The target is the ascorbate-specific PTS system EIIA component from Anaerolineaceae.

Target sequence: MRVSYETIGNYMFKKENILTKVKAGNWTEAIRIAGGLLESSGSITSKYTDAMIDAVKEMGPYMVILPHFALAHAAPSKEVLKDDFALITLEEPVLFGVPNDPVYIILALCAKDGKSHMDSLAKIAKVLMEENTIQEMIDAKTPQEILDITEKHLL

Starting nanobody (VHH), numbered sequentially along the chain: QVQLVETGGGSVQAGDSLTLSCAASERDVFIISMGWYRQVPGKEREPVAALEGLGFSTNYADSVEGRFTISRDNAKNTMYLRMSSLKPEDTAVYYCAAKAITADGRPYRYWGQGTQVTVSS

Structure prediction before any mutation:
Amino acid sequence: MRVSYETIGNYMFKKENILTKVKAGNWTEAIRIAGGLLESSGSITSKYTDAMIDAVKEMGPYMVILPHFALAHAAPSKEVLKDDFALITLEEPVLFGVPNDPVYIILALCAKDGKSHMDSLAKIAKVLMEENTIQEMIDAKTPQEILDITEKHLL
Amino acid sequence: QVQLVETGGGSVQAGDSLTLSCAASERDVFIISMGWYRQVPGKEREPVAALEGLGFSTNYADSVEGRFTISRDNAKNTMYLRMSSLKPEDTAVYYCAAKAITADGRPYRYWGQGTQVTVSS
């Protein structure tokens, strides 16, 4: 008997929540695209995508936490219907106006409550702790390659 | 809520070494950056050394570069400042600082209570 069923269930991302090499004219459009994946999955309302964009405007782009990588999120709220992740990579990068620019990767997360939020950030930290992960994601051409990269670093 | 506790301060002579430690609570926080600041009475608190980019990047003030080394032990969630070739002008209260995202999804900056370092000539 194969154990592929259990492995698939342990992925951080669903393949439908990943887009590679997308076009966006600025960081707002990029976050809108990433949020759109979560909306299409039934995980958030469009108001949560608005909240992610507003967080950048209100608090500045603190979420560009590594070179080339931004973590789009907002406070847990009722606009989150289930915990989820989405990731896009960009064909051409966008600028947030910070030293870690330009950004090629937007990872969006949504969580229903503070505990789920912190659990999600811990998973993200594990993936990001490997030095080459960002460049591997930038080079990836398909959502399947992104899944393989994140699974490799999770175990 | 991040709680930062500094240890390792004390009195030493010029040329000596001293290592400061900062233990950070890990529960319910995502630490973006950590660093050390120092303050001489009557002067503004100034940055000394920082760990940025989830610990992949280090920055030092010009006055300490080459003499001080910042590092982190992820297993203990503890930051260190190894200070070598200490000079009397390094005398100050040293503060640990962190910027972290908490359960409400917002970033906050936290400070420790400080530890005194005194360097005699």
């Amino acid at each position: 008997m194969r154990v592929s069923y259990e492995t698939i269930g342990n992925y951080m991302f669903k393949k439908e929540n990943i887009l590679t090499k997308v076009k966006a004219g600025n960081w707002t459009e990029a976050i809108r695209i990433a949020g759109g994946l979560l909306e299409s999955s039934g995980s958030i309302t469009s108001k949560y995508t608005d909240a992610m964009i507003d967080a950048v405007k209100e608090m500045g782009p603190y979420m560009v936490i590594l070179p080339h990588f931004a973590l789009a999120h907002a406070a847990p709220s009722k606009e989150v219907l289930k915990d989820d992740f989405a990731l896009i990579t960009l064909e051409e990068p966008v600028l947030f106006g910070v030293p870690n620019d330009p950004v090629y990767i937007i990872l969006a997360l949504c969580a229903k409550d503070g505990k789920s939020h912190m659990d999600s950030l811990a998973k993200i930290a594990k993936v990001l702790m490997e030095e080459n992960t960002i460049q591997e994601m930038i080079d990836a051409k398909t959502p399947q390659e992104i899944l393989d990269i994140t699974e490799k670093h999770l175990l | 809520q991040v709680q930062l506790v500094e240890t390792g301060g004390g009195s030493v002579q010029a040329g000596d070494s001293l290592t400061l430690s900062c233990a950070a609570s890990e529960r319910d926080v995502f630490i973006i950056s950590m660093g050390w600041y120092r303050q001489v009475p009557g002067k503004e608190r100034e940055p000394v050394a920082a760990l940025e980019g989830l610990g992949f990047s280090t920055n030092y003030a010009d006055s300490v570069e080459g003499r001080f080394t910042i590092s982190r032990d992820n297993a203990k969630n503890t930051m260190y400042l190894r200070m070598s070739s200490l000079k009397p002008e390094d005398t100050a209260v040293y503060y640990c600082a962190a910027k972290a995202i908490t359960a409400d999804g917002r970033p906050y900056r936290y400070w420790g209570q400080g530890t005194q370092v005194t360097v005699s000539s």

All structures and binding effects described here are computed and await experimental confirmation.

## Trial 1: position 105

With G105->A in CDR3, the binder is predicted to bind the target more tightly. The starting design has no reliably modelled binding mode, whereas A105 forms a backbone hydrogen bond to target Y62 and rests against target H73 and A74. The added methyl group may fill a small space and restrict the flexibility of CDR3. This variant becomes the reference, the design on which subsequent substitutions are made.

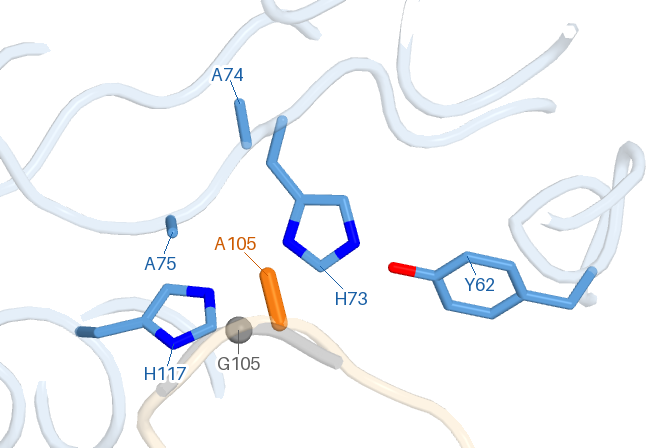
G105->A beside target Y62, H73, A74, A75 and H117, with the old side chain in gray, the new one in orange and target residues in blue. Here and below, any dashes link polar atoms that lie close in one sampled model; the description keeps to bonds found in a majority of the models.

## Trial 2: position 108

Y108->K, also in CDR3, improves predicted binding. Neither tyrosine nor lysine makes persistent contact with the target here, so the contacts do not explain the gain. An indirect effect on loop shape or charge is possible. K108 joins A105 in the reference.

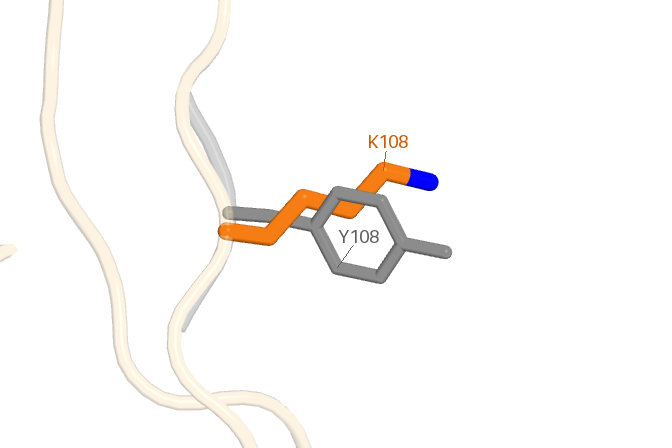
Y108->K, with no target residue near enough to be drawn.

## Trial 3: position 104

D104->E in CDR3 leaves predicted binding essentially unchanged. The aspartate only grazes target A75, P76 and H117, and the glutamate grazes A75 and P76. Lengthening the side chain while keeping its negative charge seems to matter little at so slight a contact. The reference retains D104.

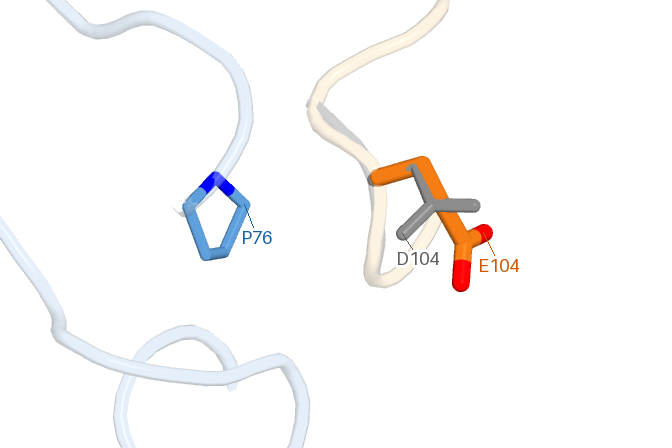
D104->E near target P76.

## Trial 4: position 32

With I32->R in CDR1, the modelled association with the target seems to hold. The isoleucine lies against target I65, and the arginine keeps that contact while also reaching Y62, plausibly using the nonpolar part of its long side chain. In CDR2, L54 shifts from target L128 to M129, and F56 loses target E131. These changes bring no net advantage, and I32 stays.

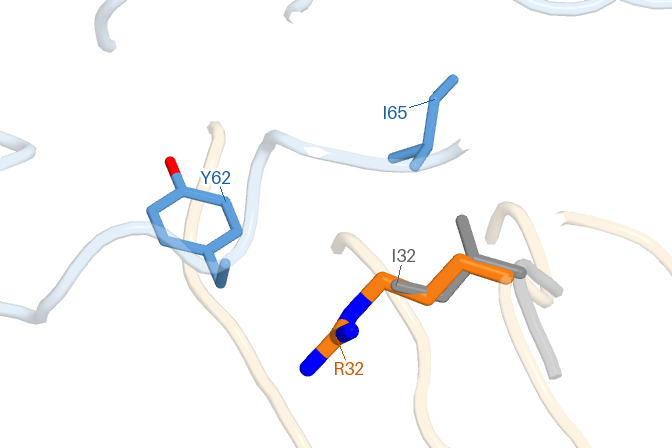
I32->R beside target Y62 and I65.

## Trial 5: position 101

The I101->Q variant is predicted to bind far less avidly than the reference. In CDR3, I101 sits against the rings of target Y62 and H73, but with glutamine the binder can no longer be placed reliably. A polar amide is probably a poor replacement for a branched hydrocarbon against these rings. I101 is retained.

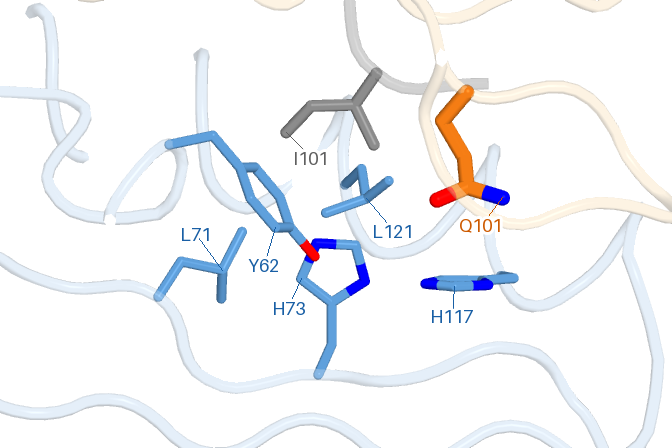
I101->Q among target Y62, L71, H73, H117 and L121.

## Trial 6: position 107

With P107->I in CDR3, the binder is expected to bind much less tightly. Both residues contact target M59 and Y62, but other contacts disappear: binder I32 with target I65, A105 with H73, and R106 with M59. This suggests that the proline ring, by constraining the backbone, helps position neighbouring residues in a way that another nonpolar side chain does not. The reference keeps P107.

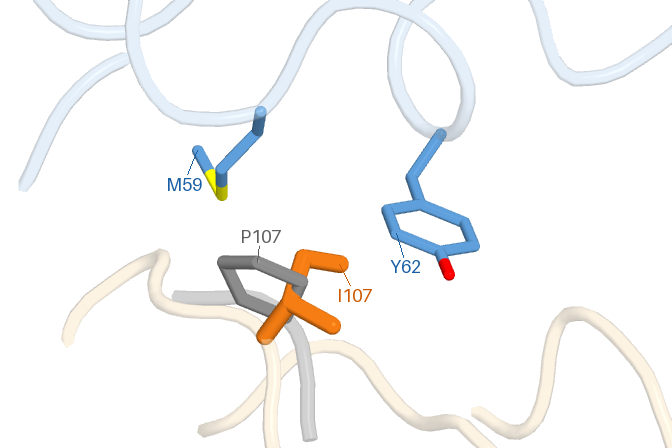
P107->I against target M59 and Y62.

## Trial 7: position 105

A105->S greatly weakens predicted binding. Alanine provides the backbone hydrogen bond to target Y62 and the contacts with H73 and A74, while the serine variant has no dependable binding mode. Serine is only slightly larger, so the cost may come from placing a hydroxyl group in a close-fitting site without a suitable partner. The substitution is not carried forward.

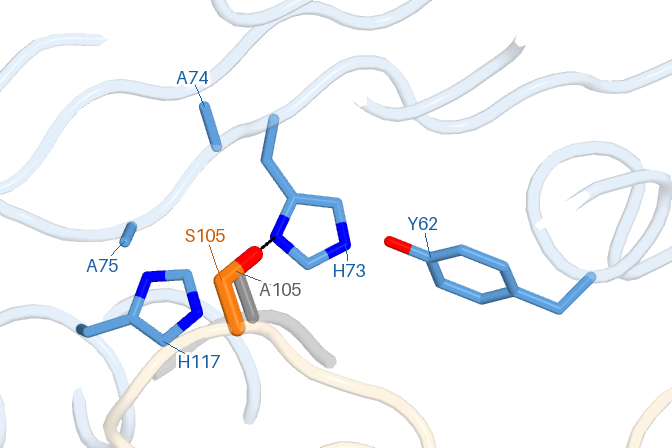
A105->S beside target Y62, H73, A74, A75 and H117.

## Trial 8: position 105

A105->I severely impairs computed binding to the target. The defined arrangement of alanine against target Y62, H73 and A74 again gives way to an uncertain placement of the binder. Isoleucine is nonpolar, so polarity cannot be the only constraint here. Its bulk, branching next to the backbone, probably does not fit. A105 remains.

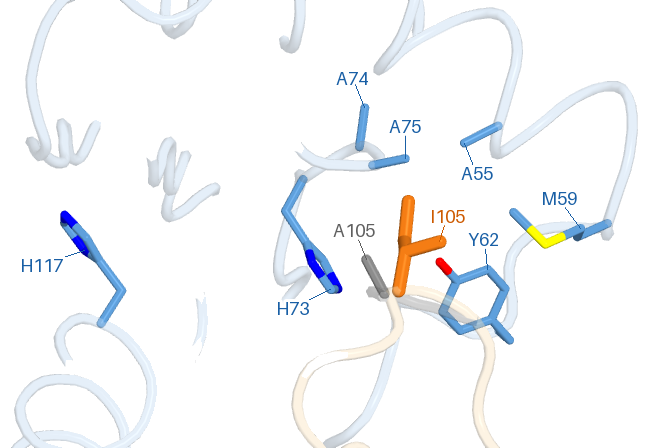
A105->I among target A55, M59, Y62, H73, A74, A75 and H117.

## Trial 9: position 105

With A105->M, the predicted association deteriorates. Methionine preserves the backbone hydrogen bond to target Y62 and the contact with H73, but exchanges A74 for P76, L109 and G114. Elsewhere, binder I101 loses target H73, D28 gains K115, L54 moves from L128 to M129, and F56 trades E131 for P67.

The flexible, unbranched side chain may find room that isoleucine cannot, at the price of disturbing the surrounding fit. Alanine stays in the reference, its single methyl group apparently suiting the site better than glycine or any larger residue tried.

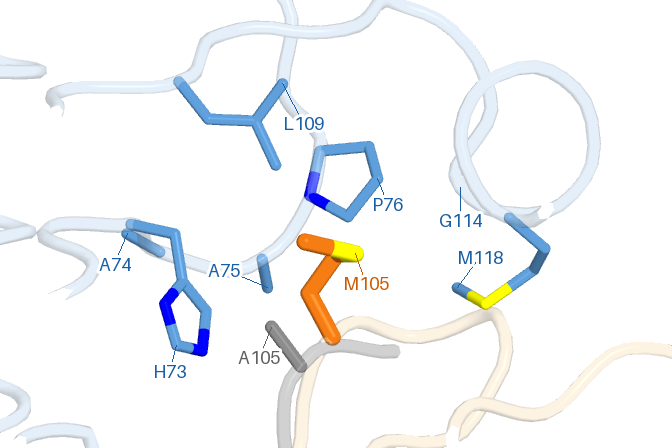
A105->M among target H73, A74, A75, P76, L109, G114 and M118.

## Trial 10: position 56

The F56->T variant is predicted to bind about as well as the reference. In CDR2, the phenylalanine spreads across target L128, M129, E130 and E131, whereas threonine merely brushes L66. Losing the aromatic contacts costs little, which suggests that they contribute less than their extent implies. The reference keeps F56.

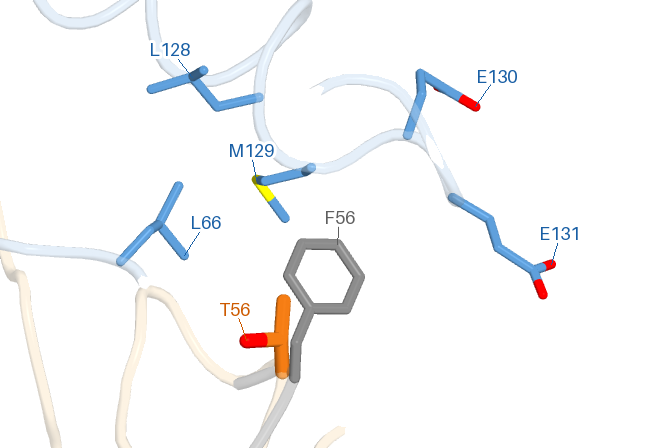
F56->T near target L66, L128, M129, E130 and E131.

## Trial 11: position 30

With F30->I in CDR1, the binder appears in the model to bind far less tightly. Phenylalanine covers L121 and A125 on a target helix, but isoleucine reaches only L121. Binder I101 gains a contact with L121 without making up the loss. The shorter, branched side chain probably cannot cover this nonpolar surface as the flat ring does. F30 is retained.

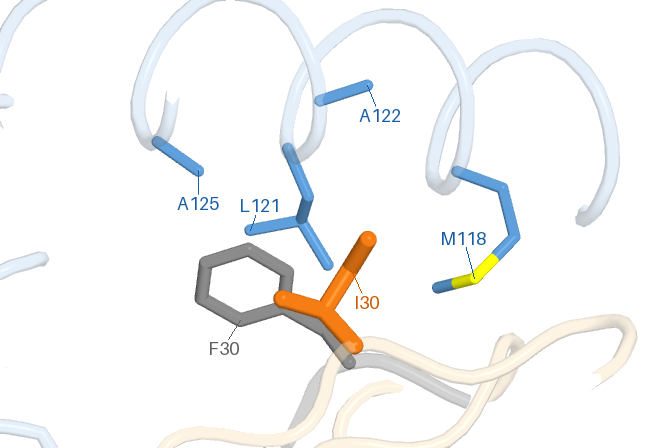
F30->I beside target M118, L121, A122 and A125.

## Trial 12: position 101

I101->V weakens predicted binding. Valine keeps the isoleucine's contact with target Y62 but loses H73, consistent with its being one carbon shorter. The penalty is smaller than with glutamine, so the site seems to need both nonpolar character and enough length to span the two rings. The reference is unchanged.

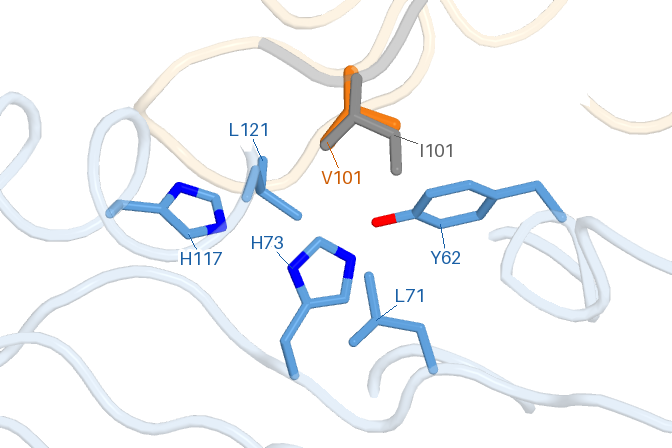
I101->V among target Y62, L71, H73, H117 and L121.

## Trial 13: position 30

F30->Y sharply impairs modelled binding to the target. Tyrosine contacts target L121 and A125 just as phenylalanine does, while binder I101 gains L121 and I32 loses I65. The added hydroxyl may be poorly accommodated on this nonpolar surface and shift CDR1. Taken with the isoleucine result, this points to a need for both the ring's reach and its lack of a polar tip. F30 stays.

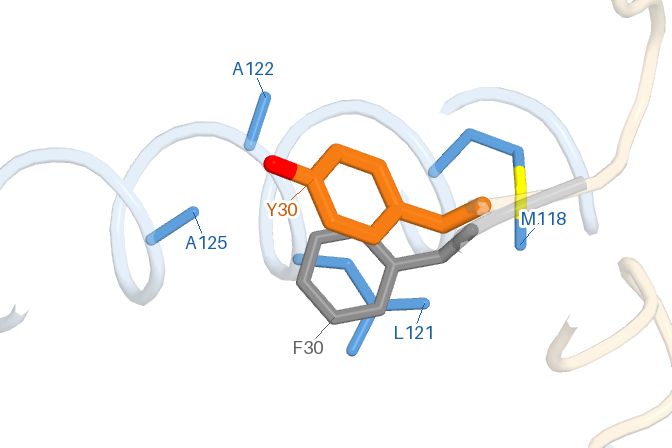
F30->Y beside target M118, L121, A122 and A125.

## Trial 14: position 104

With D104->Y, the computed association deteriorates greatly. Aspartate has only marginal contact with target A75, P76 and H117, yet the tyrosine variant lacks a reliable binding mode. Those contacts do not explain so large an effect. Since glutamate is tolerated, either the loss of negative charge or the bulk of the ring could be responsible. D104 is kept.

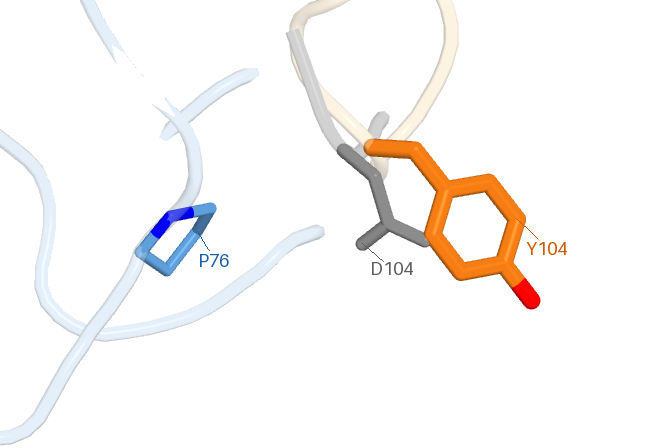
D104->Y near target P76.

## Trial 15: position 53

The G53->S variant is predicted to bind more avidly than the reference. In CDR2, glycine only skims target I65 and L66, whereas serine forms a hydrogen bond to target N100. Binder L54 also moves from target L128 to M129, and F56 exchanges E131 for P67. Similar shifts occur in variants that bring no gain, making the hydrogen bond the likelier source of the improvement. S53 is carried forward.

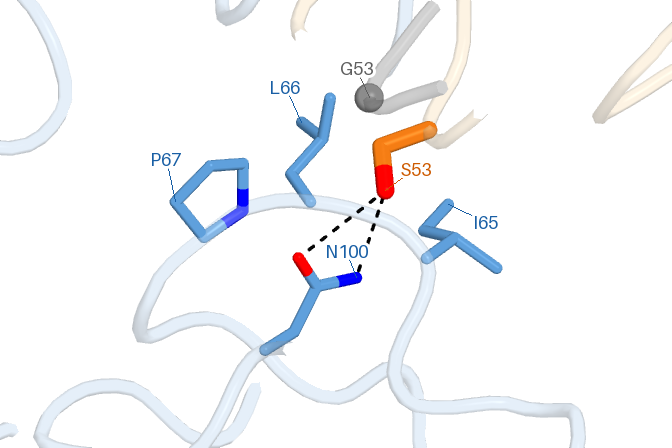
G53->S beside target I65, L66, P67 and N100.

## Final design and target preferences

The best design overall carries G53->S + G105->A + Y108->K. It is predicted to bind far better than the starting nanobody, with moderate confidence in the modelled interface.

Final sequence: QVQLVETGGGSVQAGDSLTLSCAASERDVFIISMGWYRQVPGKEREPVAALESLGFSTNYADSVEGRFTISRDNAKNTMYLRMSSLKPEDTAVYYCAAKAITADARPKRYWGQGTQVTVSS

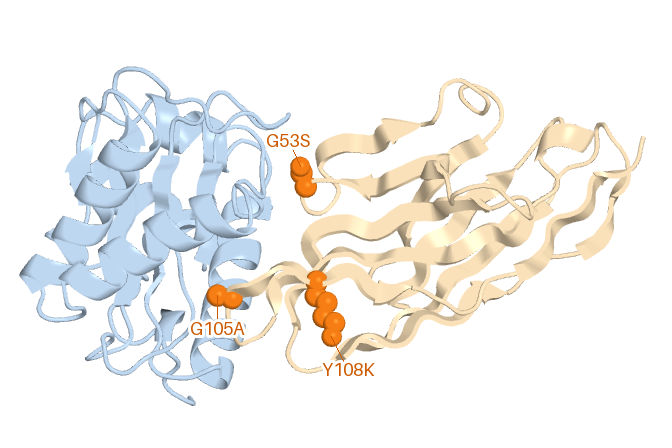
The whole final complex, with the target in pale blue, the binder in pale orange and the side chains that differ from the start as orange spheres.

The predictions favor a closely fitted, largely nonpolar CDR3 around target Y62 and H73. Binder position 101 needs the reach of isoleucine, position 105 the small methyl group of alanine, and position 107 a proline against target M59 and Y62. Binder A103 meets target G114 and forms a backbone hydrogen bond to H117, and R106 contacts M59, although neither position is varied here. Lysine is preferred to tyrosine at 108 for reasons the contacts do not reveal.

In CDR1, the models favor phenylalanine at 30 over target L121 and A125. In CDR2, they favor a small hydrogen-bonding serine at 53, facing target N100, with binder L54 and F56 lying against target L66 and M129. Arginine at 32, threonine at 56 and glutamate at 104 are tolerated without predicted benefit.

The changes to avoid, on these predictions, are a polar or shorter side chain at 101, glycine or anything larger than alanine at 105, isoleucine at 107, tyrosine at 104, and either isoleucine or tyrosine at 30.